# Reading a minibinder's interface with a bacterial DUF6892 protein

The starting design is a 64-residue minibinder that lays two helices against a largely acidic face of its target, a bacterial DUF6892 domain-containing protein.

Target: MDKPTQFQDFNFKLAVIQVLMYEQELLQPAFSLRAFAKTYQGRRIDIEKDGYDIIPEVRDYFLALEIPAALLTQVEEIYQDGGDDIYHHLYPFWDGEDETFTITSTADLALLPNLRKMTLFYDDREEMIAQFQAQGIETDYC

Starting binder: QRLSKAEVAERIIERARKNPPPAASAYKMVRNILEDAGDVDEETKRRLVEEARRLEEEYRAARQ

The predicted pose of the binder on its target:
Amino acid sequence: MDKPTQFQDFNFKLAVIQVLMYEQELLQPAFSLRAFAKTYQGRRIDIEKDGYDIIPEVRDYFLALEIPAALLTQVEEIYQDGGDDIYHHLYPFWDGEDETFTITSTADLALLPNLRKMTLFYDDREEMIAQFQAQGIETDYC
Amino acid sequence: QRLSKAEVAERIIERARKNPPPAASAYKMVRNILEDAGDVDEETKRRLVEEARRLEEEYRAARQ
């Protein structure tokens, strides 16, 4: 069995993809929901109707997306922002009022040797800040 | 049960007004939601986008 680079927290993976694909433009090609929906050959994806929740076919795309380990070394800061492209591609009409994209595990830090700073979506218990800080990451809520 | 796209934008604006840090992202979120929203007339889109833009400007100005 291969030992691939796999994230245990999907939302952590999404935050990493945001940096690599949309901010640094190192992970190519950049995913576009509009282009994906035009060419997807399964069910008809209607953004106007489907955009009120995570679009399952887009979730499957990002779950399956492999990130070269060499690119993971390029992630030095993560800043989760409600306006980030990746969240819009997954959930077009997300209003930011819930924990849909909240990171809940520090385990994937092992994949990111140069990560020094994280700004996170709020979690009600504020436990994630302390857990990341205990791992030596400068961490705050956005 | 399901909010209209204008109502989603209004919730984002209301949150940004109450909690200044989210105001920095409200403009982009509102623009993205309303860009091709077929259920929202152009005057309403323009008004909501402009309101979100002003909140971002106020937030940035307060940080100077």

The binder's first helix offers Lys5 to target Glu48, and Arg11 and Arg15 to target Asp95 and Glu97. Its second helix lies along target Gly82, Gly83, Asp85, His88 and Phe93. All structures and binding effects here come from computation, not experiment. Each variant is compared with the parent, the best design so far.

## D39L

Binder Asp39 sits in a loop near the like-charged target Glu48. What happens with neutral leucine?

Result: The predicted effect is negative. Leucine only grazes Glu48, so it may trade repulsion for an exposed greasy side chain.

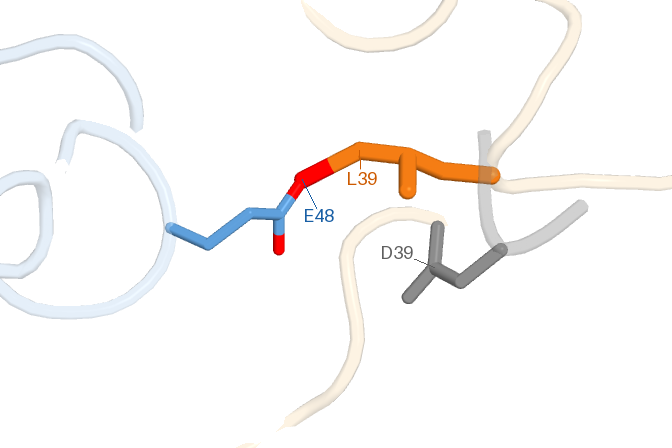
D39L near target Glu48, with the old binder overlaid on the new pose: old side chain gray, new orange, target residues blue. Dashes in these pictures mark polar contacts in a single prediction; the text counts only contacts that most of the models share.

## R2Q

Binder Arg2 hydrogen-bonds to the backbone of target Lys49 and rests on Tyr52. How does glutamine compare?

Result: The prediction is level, and the parent stays. Glutamine keeps the Tyr52 packing without the hydrogen bond, which appears dispensable.

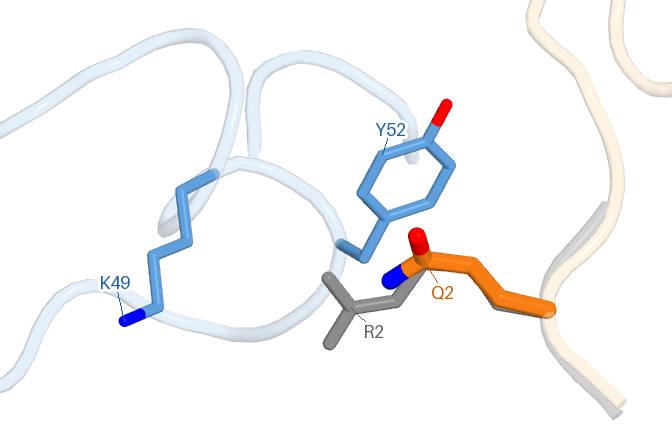
R2Q beside target Lys49 and Tyr52.

## R2N + A37R

Binder Arg2 contacts target Lys49 and Tyr52, while loop residue Ala37 brushes target Glu48. What if the first shortens and the second becomes arginine?

Result: This variant comes out behind in the prediction. Asn2 hardly reaches Tyr52. Arg37 pairs with Glu48 but crowds the positive target Arg34, which loses its salt bridge to binder Asp36. Either mutation could be responsible.

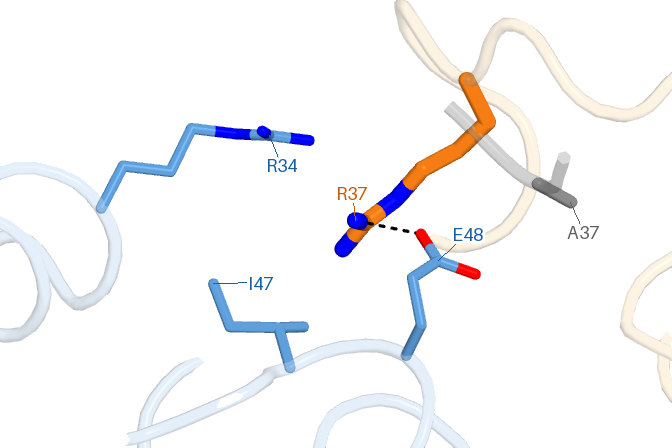
A37R among target Arg34, Ile47 and Glu48.

## I12N + M29W

Binder Ile12 and Met29 rest on target Asp95 from different helices, and Met29 also meets Gly82. How do asparagine and tryptophan fare?

Result: The predicted loss is large. Asn12 nearly leaves Asp95, while Trp29 spreads across both target loops and bonds to the Trp94 backbone. Binder Lys5 loses its salt bridge, suggesting that tryptophan's bulk or weaker packing at 12 shifts the binder.

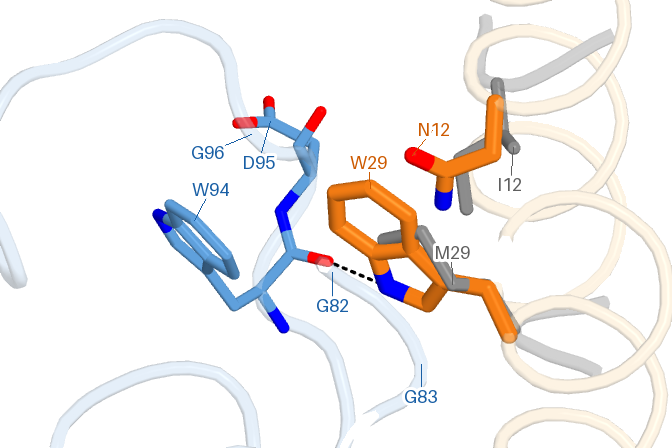
M29W and I12N near target Gly82, Gly83, Trp94 and Asp95.

## P22F + N32H

In the binder's second helix, Pro22 has no lasting target contact and Asn32 leans on target His88. What do two aromatic rings do?

Result: A predicted gain makes this the parent. His32 retains His88 and hydrogen-bonds to the target Gly83 backbone, while Phe22 skims Asp95. Binder Pro21 and Arg15 now reach target Tyr122 and Asp123, respectively. Histidine's polar ring plausibly suits exposed backbone, but neither mutation is tested alone.

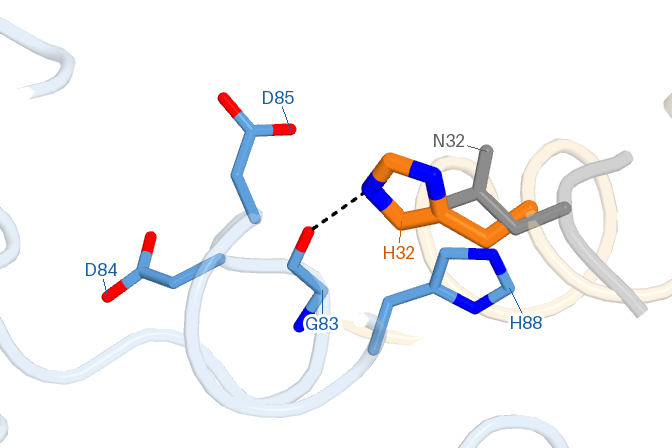
N32H beside target Gly83, Asp85 and His88.

## N19S + F22I

Binder loop residue Asn19 lies against target Tyr122, and Phe22 skims Asp95. Do smaller side chains matter?

Result: Predicted binding hardly moves, so neither is kept. Ser19 loses contact while Ile22 finds target Phe121, changes that may offset each other.

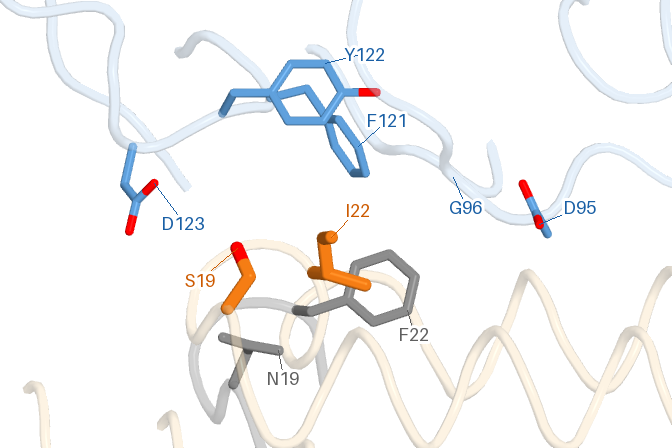
F22I and N19S near target Asp95, Phe121 and Tyr122.

## I33V

Binder Ile33, in the second helix, sits against target Phe93. What does trimming one carbon do?

Result: The prediction is much the same, and isoleucine stays. Valine still reaches the ring, apparently supplying enough hydrophobic contact.

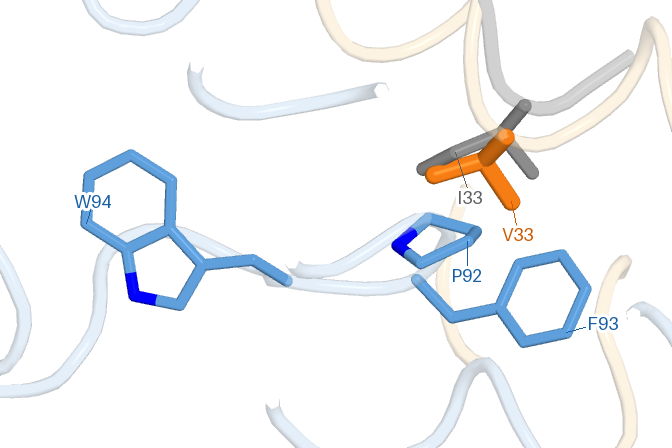
I33V beside target Pro92, Phe93 and Trp94.

## L3M + F22Y + I33M

Binder Leu3 bonds through its backbone to target Tyr52, Phe22 skims Asp95, and Ile33 meets Phe93. How do two methionines and a tyrosine compare?

Result: They tie with the parent in the prediction and are dropped. Both methionines preserve the old contacts. Tyr22 bonds to target Asp123, but binder Ser25 loses its bonds to target Asp81 and Gly82, perhaps cancelling any benefit.

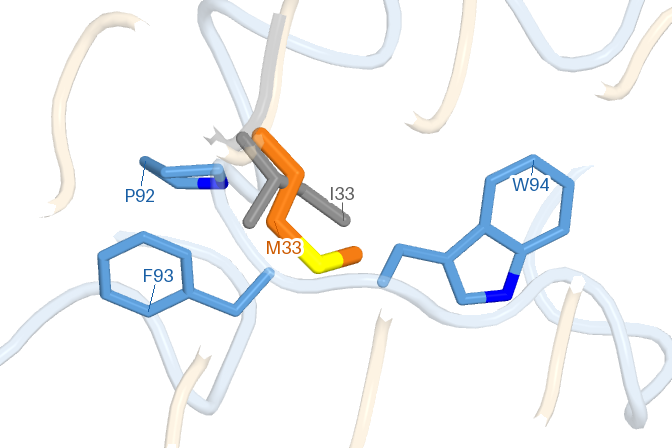
I33M beside target Pro92, Phe93 and Trp94.

## L3I + V8L + H32E

Binder Leu3 bonds to target Tyr52, Val8 grazes Tyr52, Phe93 and Asp95, and His32 meets Gly83 and His88. What follows from two hydrophobic swaps and a new acid?

Result: The predicted effect is strongly negative. No reliable binding arrangement emerges. Repulsion between binder Glu32 and target Asp85 is plausible, though the other mutations may contribute.

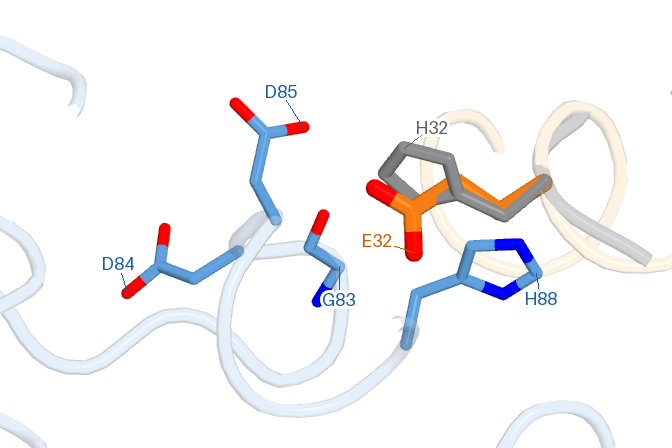
H32E near target Gly83, Asp85 and His88, with the variant overlaid on the earlier pose.

## R2A + I12H + R15K

Binder Arg2 contacts target Lys49 and Tyr52, Ile12 meets Asp95, and Arg15 spans Gly96, Glu97 and Asp123. How do alanine, histidine and lysine perform?

Result: The variant falls far behind in the prediction. Ala2 scarcely touches Tyr52, His12 stays on Asp95, and Lys15 pairs with Glu97. Binder Lys5 and Met29 lose contacts, hinting at a wider disturbance.

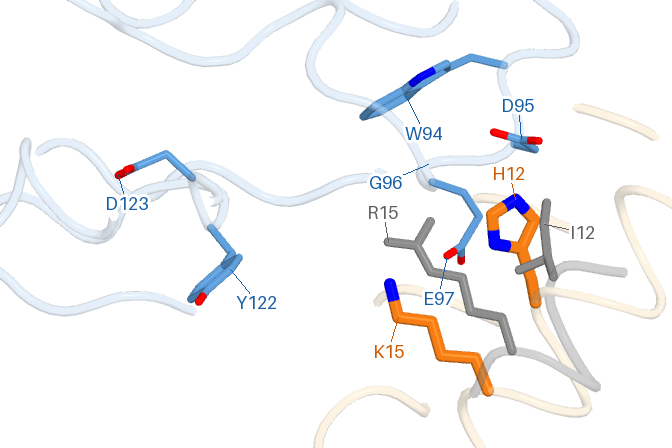
R15K and I12H near target Asp95, Glu97 and Asp123.

## A24G

Binder Ala24, early in the second helix, lightly touches target Asp81. Does its methyl group matter?

Result: The predicted effect is neutral, and alanine remains. Glycine makes the same faint contact, so the methyl probably contributes little.

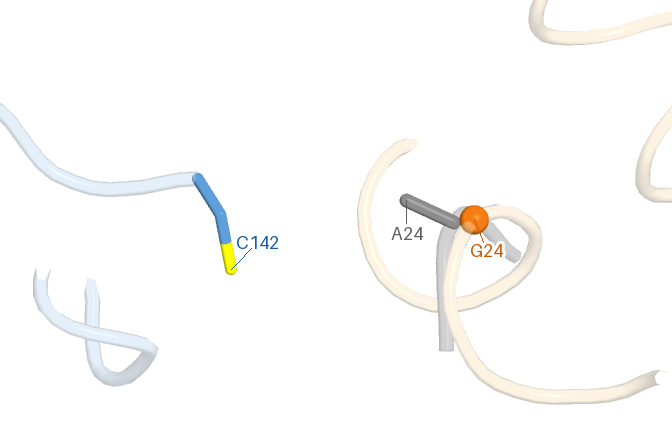
A24G with target Cys142.

## R15K

Binder Arg15 bonds to the target Gly96 backbone, rests on Glu97 and pairs with Asp123. What does lysine do alone?

Result: With no clear predicted change, arginine stays. Lysine preserves the Gly96 and Asp123 interactions. The earlier triple's loss therefore probably involves R2A or I12H.

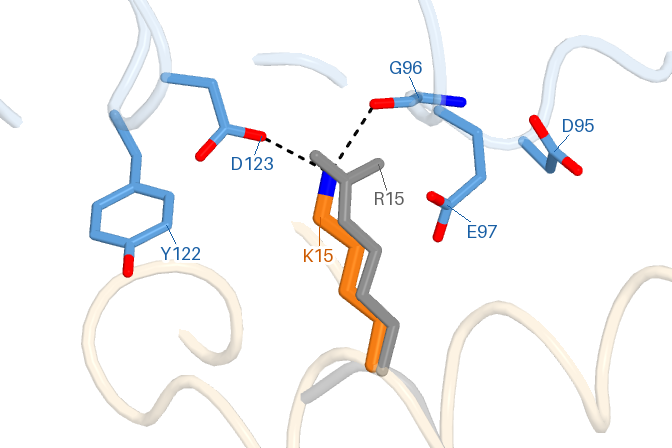
R15K near target Gly96, Glu97 and Asp123.

## V8R

Binder Val8, in the first helix, only grazes target Tyr52, Phe93 and Asp95. What happens with a long, positive side chain?

Result: It comes out ahead in the prediction and becomes the parent. Arg8 lies against Phe93 and Asp95 and hydrogen-bonds to the Phe93 backbone. Binder Arg11 and Arg15 pair with target Glu97, although Arg2 and Leu3 lose their hydrogen bonds. Arginine's reach and charge likely suit this acidic loop.

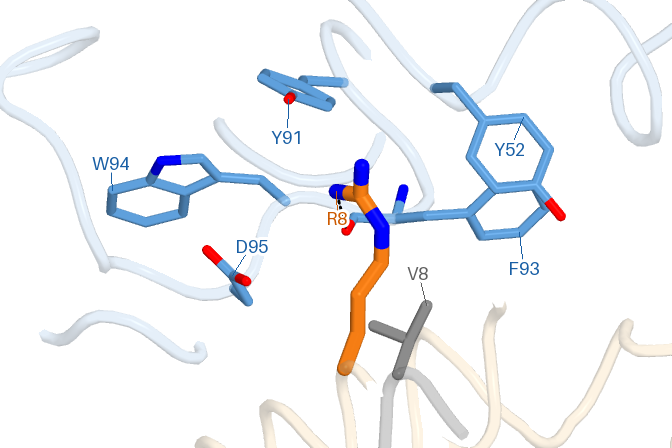
V8R among target Tyr52, Phe93 and Asp95.

## K5L + M29S

Binder Lys5 pairs with target Glu48, bonds to Tyr52 and rests on Phe93. Met29 nestles against target Gly82, Trp94 and Asp95. What do leucine and serine offer?

Result: A large predicted loss follows. Leu5 keeps the aromatic packing but has no charge for Glu48. Ser29 bonds to the Gly82 and Gly83 backbone but gives up methionine's packing. Either loss could matter.

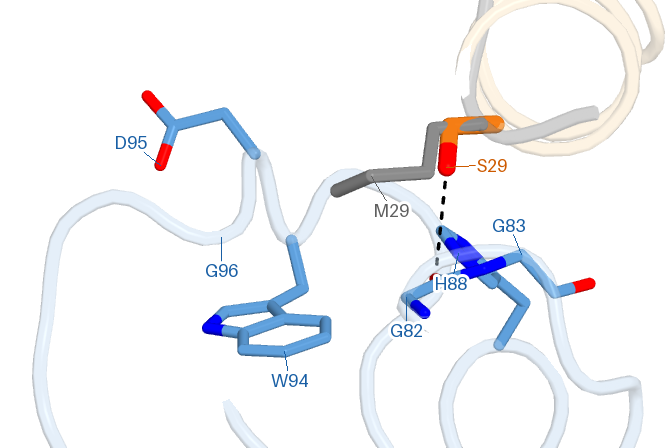
M29S near target Gly82, Gly83, Trp94 and Asp95.

## K18Q

Binder Lys18, late in the first helix, makes no stable target contact. Does its charge count?

Result: The prediction is essentially unchanged, and lysine stays. Glutamine is also out of contact, which likely explains the indifference.

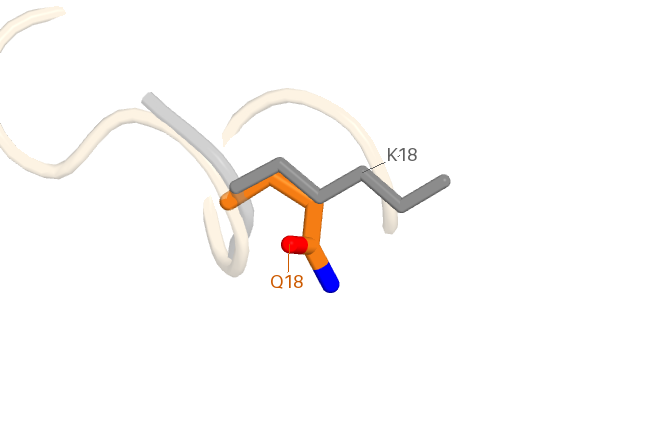
K18Q, with no target residue close enough to draw.

## E14A + R31L + G38K

Binder Glu14 and Arg31 lack lasting target contacts, while loop residue Gly38 bonds through its backbone to target Glu48. How does this trio of replacements fare?

Result: The predicted effect is positive, and all three are kept. Ala14 and Leu31 remain out of contact, Lys38 rests against Glu48, and binder Lys28 regains its salt bridge to target Asp85. Added positive charge near Glu48 may help, but no mutation is isolated.

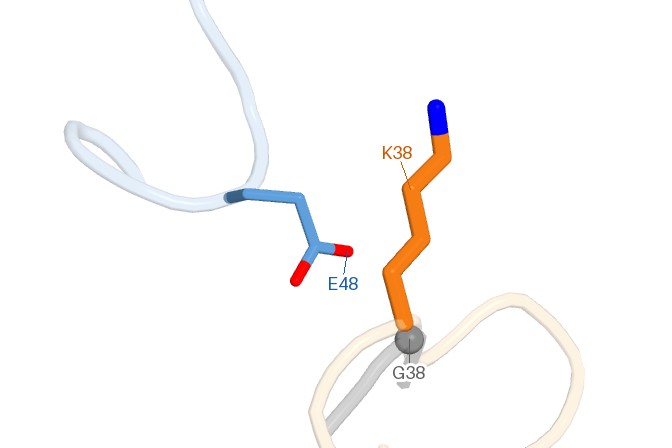
G38K beside target Glu48.

## S25F + H32Q + D36E

Binder Ser25 bonds to target Asp81, His32 contacts Gly83 and His88, and Asp36 pairs with Arg34. What happens when these become phenylalanine, glutamine and glutamate?

Result: This variant lands far behind in the prediction. Its placement is too uncertain to read contacts. Phenylalanine cannot replace serine's hydroxyl bond, but the cause remains unresolved.

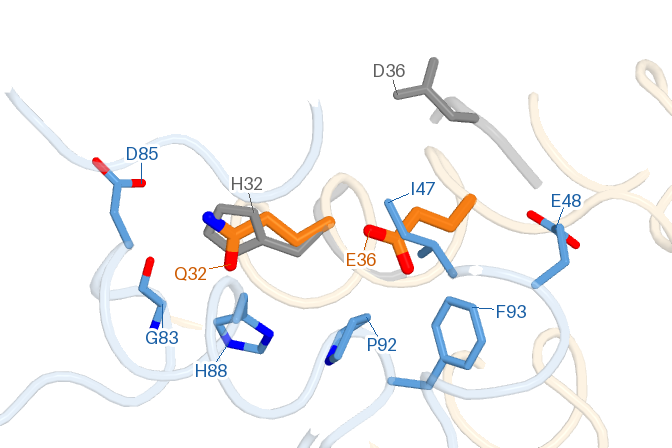
H32Q and D36E near target Glu48, Gly83 and His88, with the variant overlaid on the earlier pose.

## R2L + K28F + I33A

Binder Arg2 rests on target Tyr52, Lys28 pairs with Asp85, and Ile33 meets Phe93. What if all are nonpolar, with alanine at 33?

Result: The predicted loss is large, and the binder finds no dependable position. Removing the Lys28 charge and shrinking the side chain facing Phe93 are both possible causes.

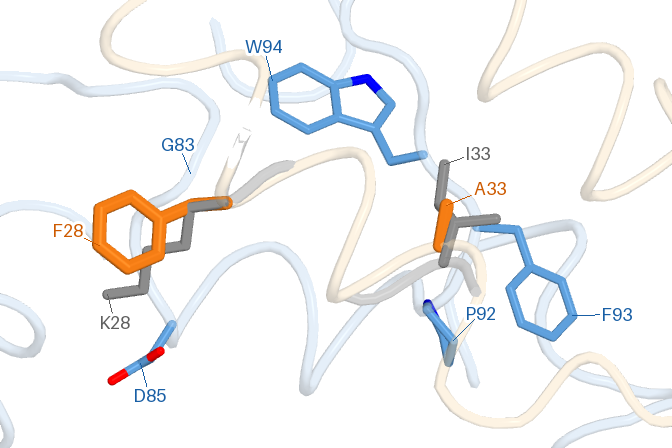
K28F and I33A near target Asp85 and Phe93, with the variant overlaid on the earlier pose.

## The final design

The best design carries V8R + E14A + P22F + R31L + N32H + G38K. It comes out far ahead of the start in the prediction, with a confidently modelled interface.

Final binder: QRLSKAERAERIIARARKNPPFAASAYKMVLHILEDAKDVDEETKRRLVEEARRLEEEYRAARQ

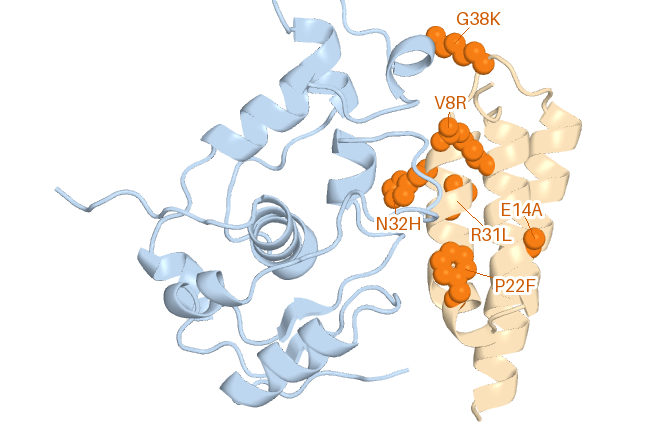
The final complex, target pale blue and binder pale orange, with side chains that differ from the start as orange spheres.

## What this target wants

The predictions favor long, positive side chains facing the target's acids. Arginine at binder position 8, against target Phe93 and Asp95, has the clearest support. Binder Lys5 and Lys38 face target Glu48, Lys28 meets Asp85, and Arg11 and Arg15 engage Asp95 and Glu97. Lysine also serves at 15.

They also favor moderate hydrophobic bulk at binder Ile12 and Met29, and isoleucine, valine or methionine at 33 against target Phe93. Binder Ser25, His32 and Asp36 supply polar contacts to target Asp81, Gly83 and Arg34, respectively. Binder positions 18 and 24 tolerate the changes tried.

Leucine at binder position 39 is disfavored, even though it removes a like-charge pairing. Other cautions come from combined mutations and are less certain: avoid removing the binder's charge at 5 or 28, polar residues at 12, very large or small ones at 29, an acid at 32, and arginine at 37 beside target Arg34.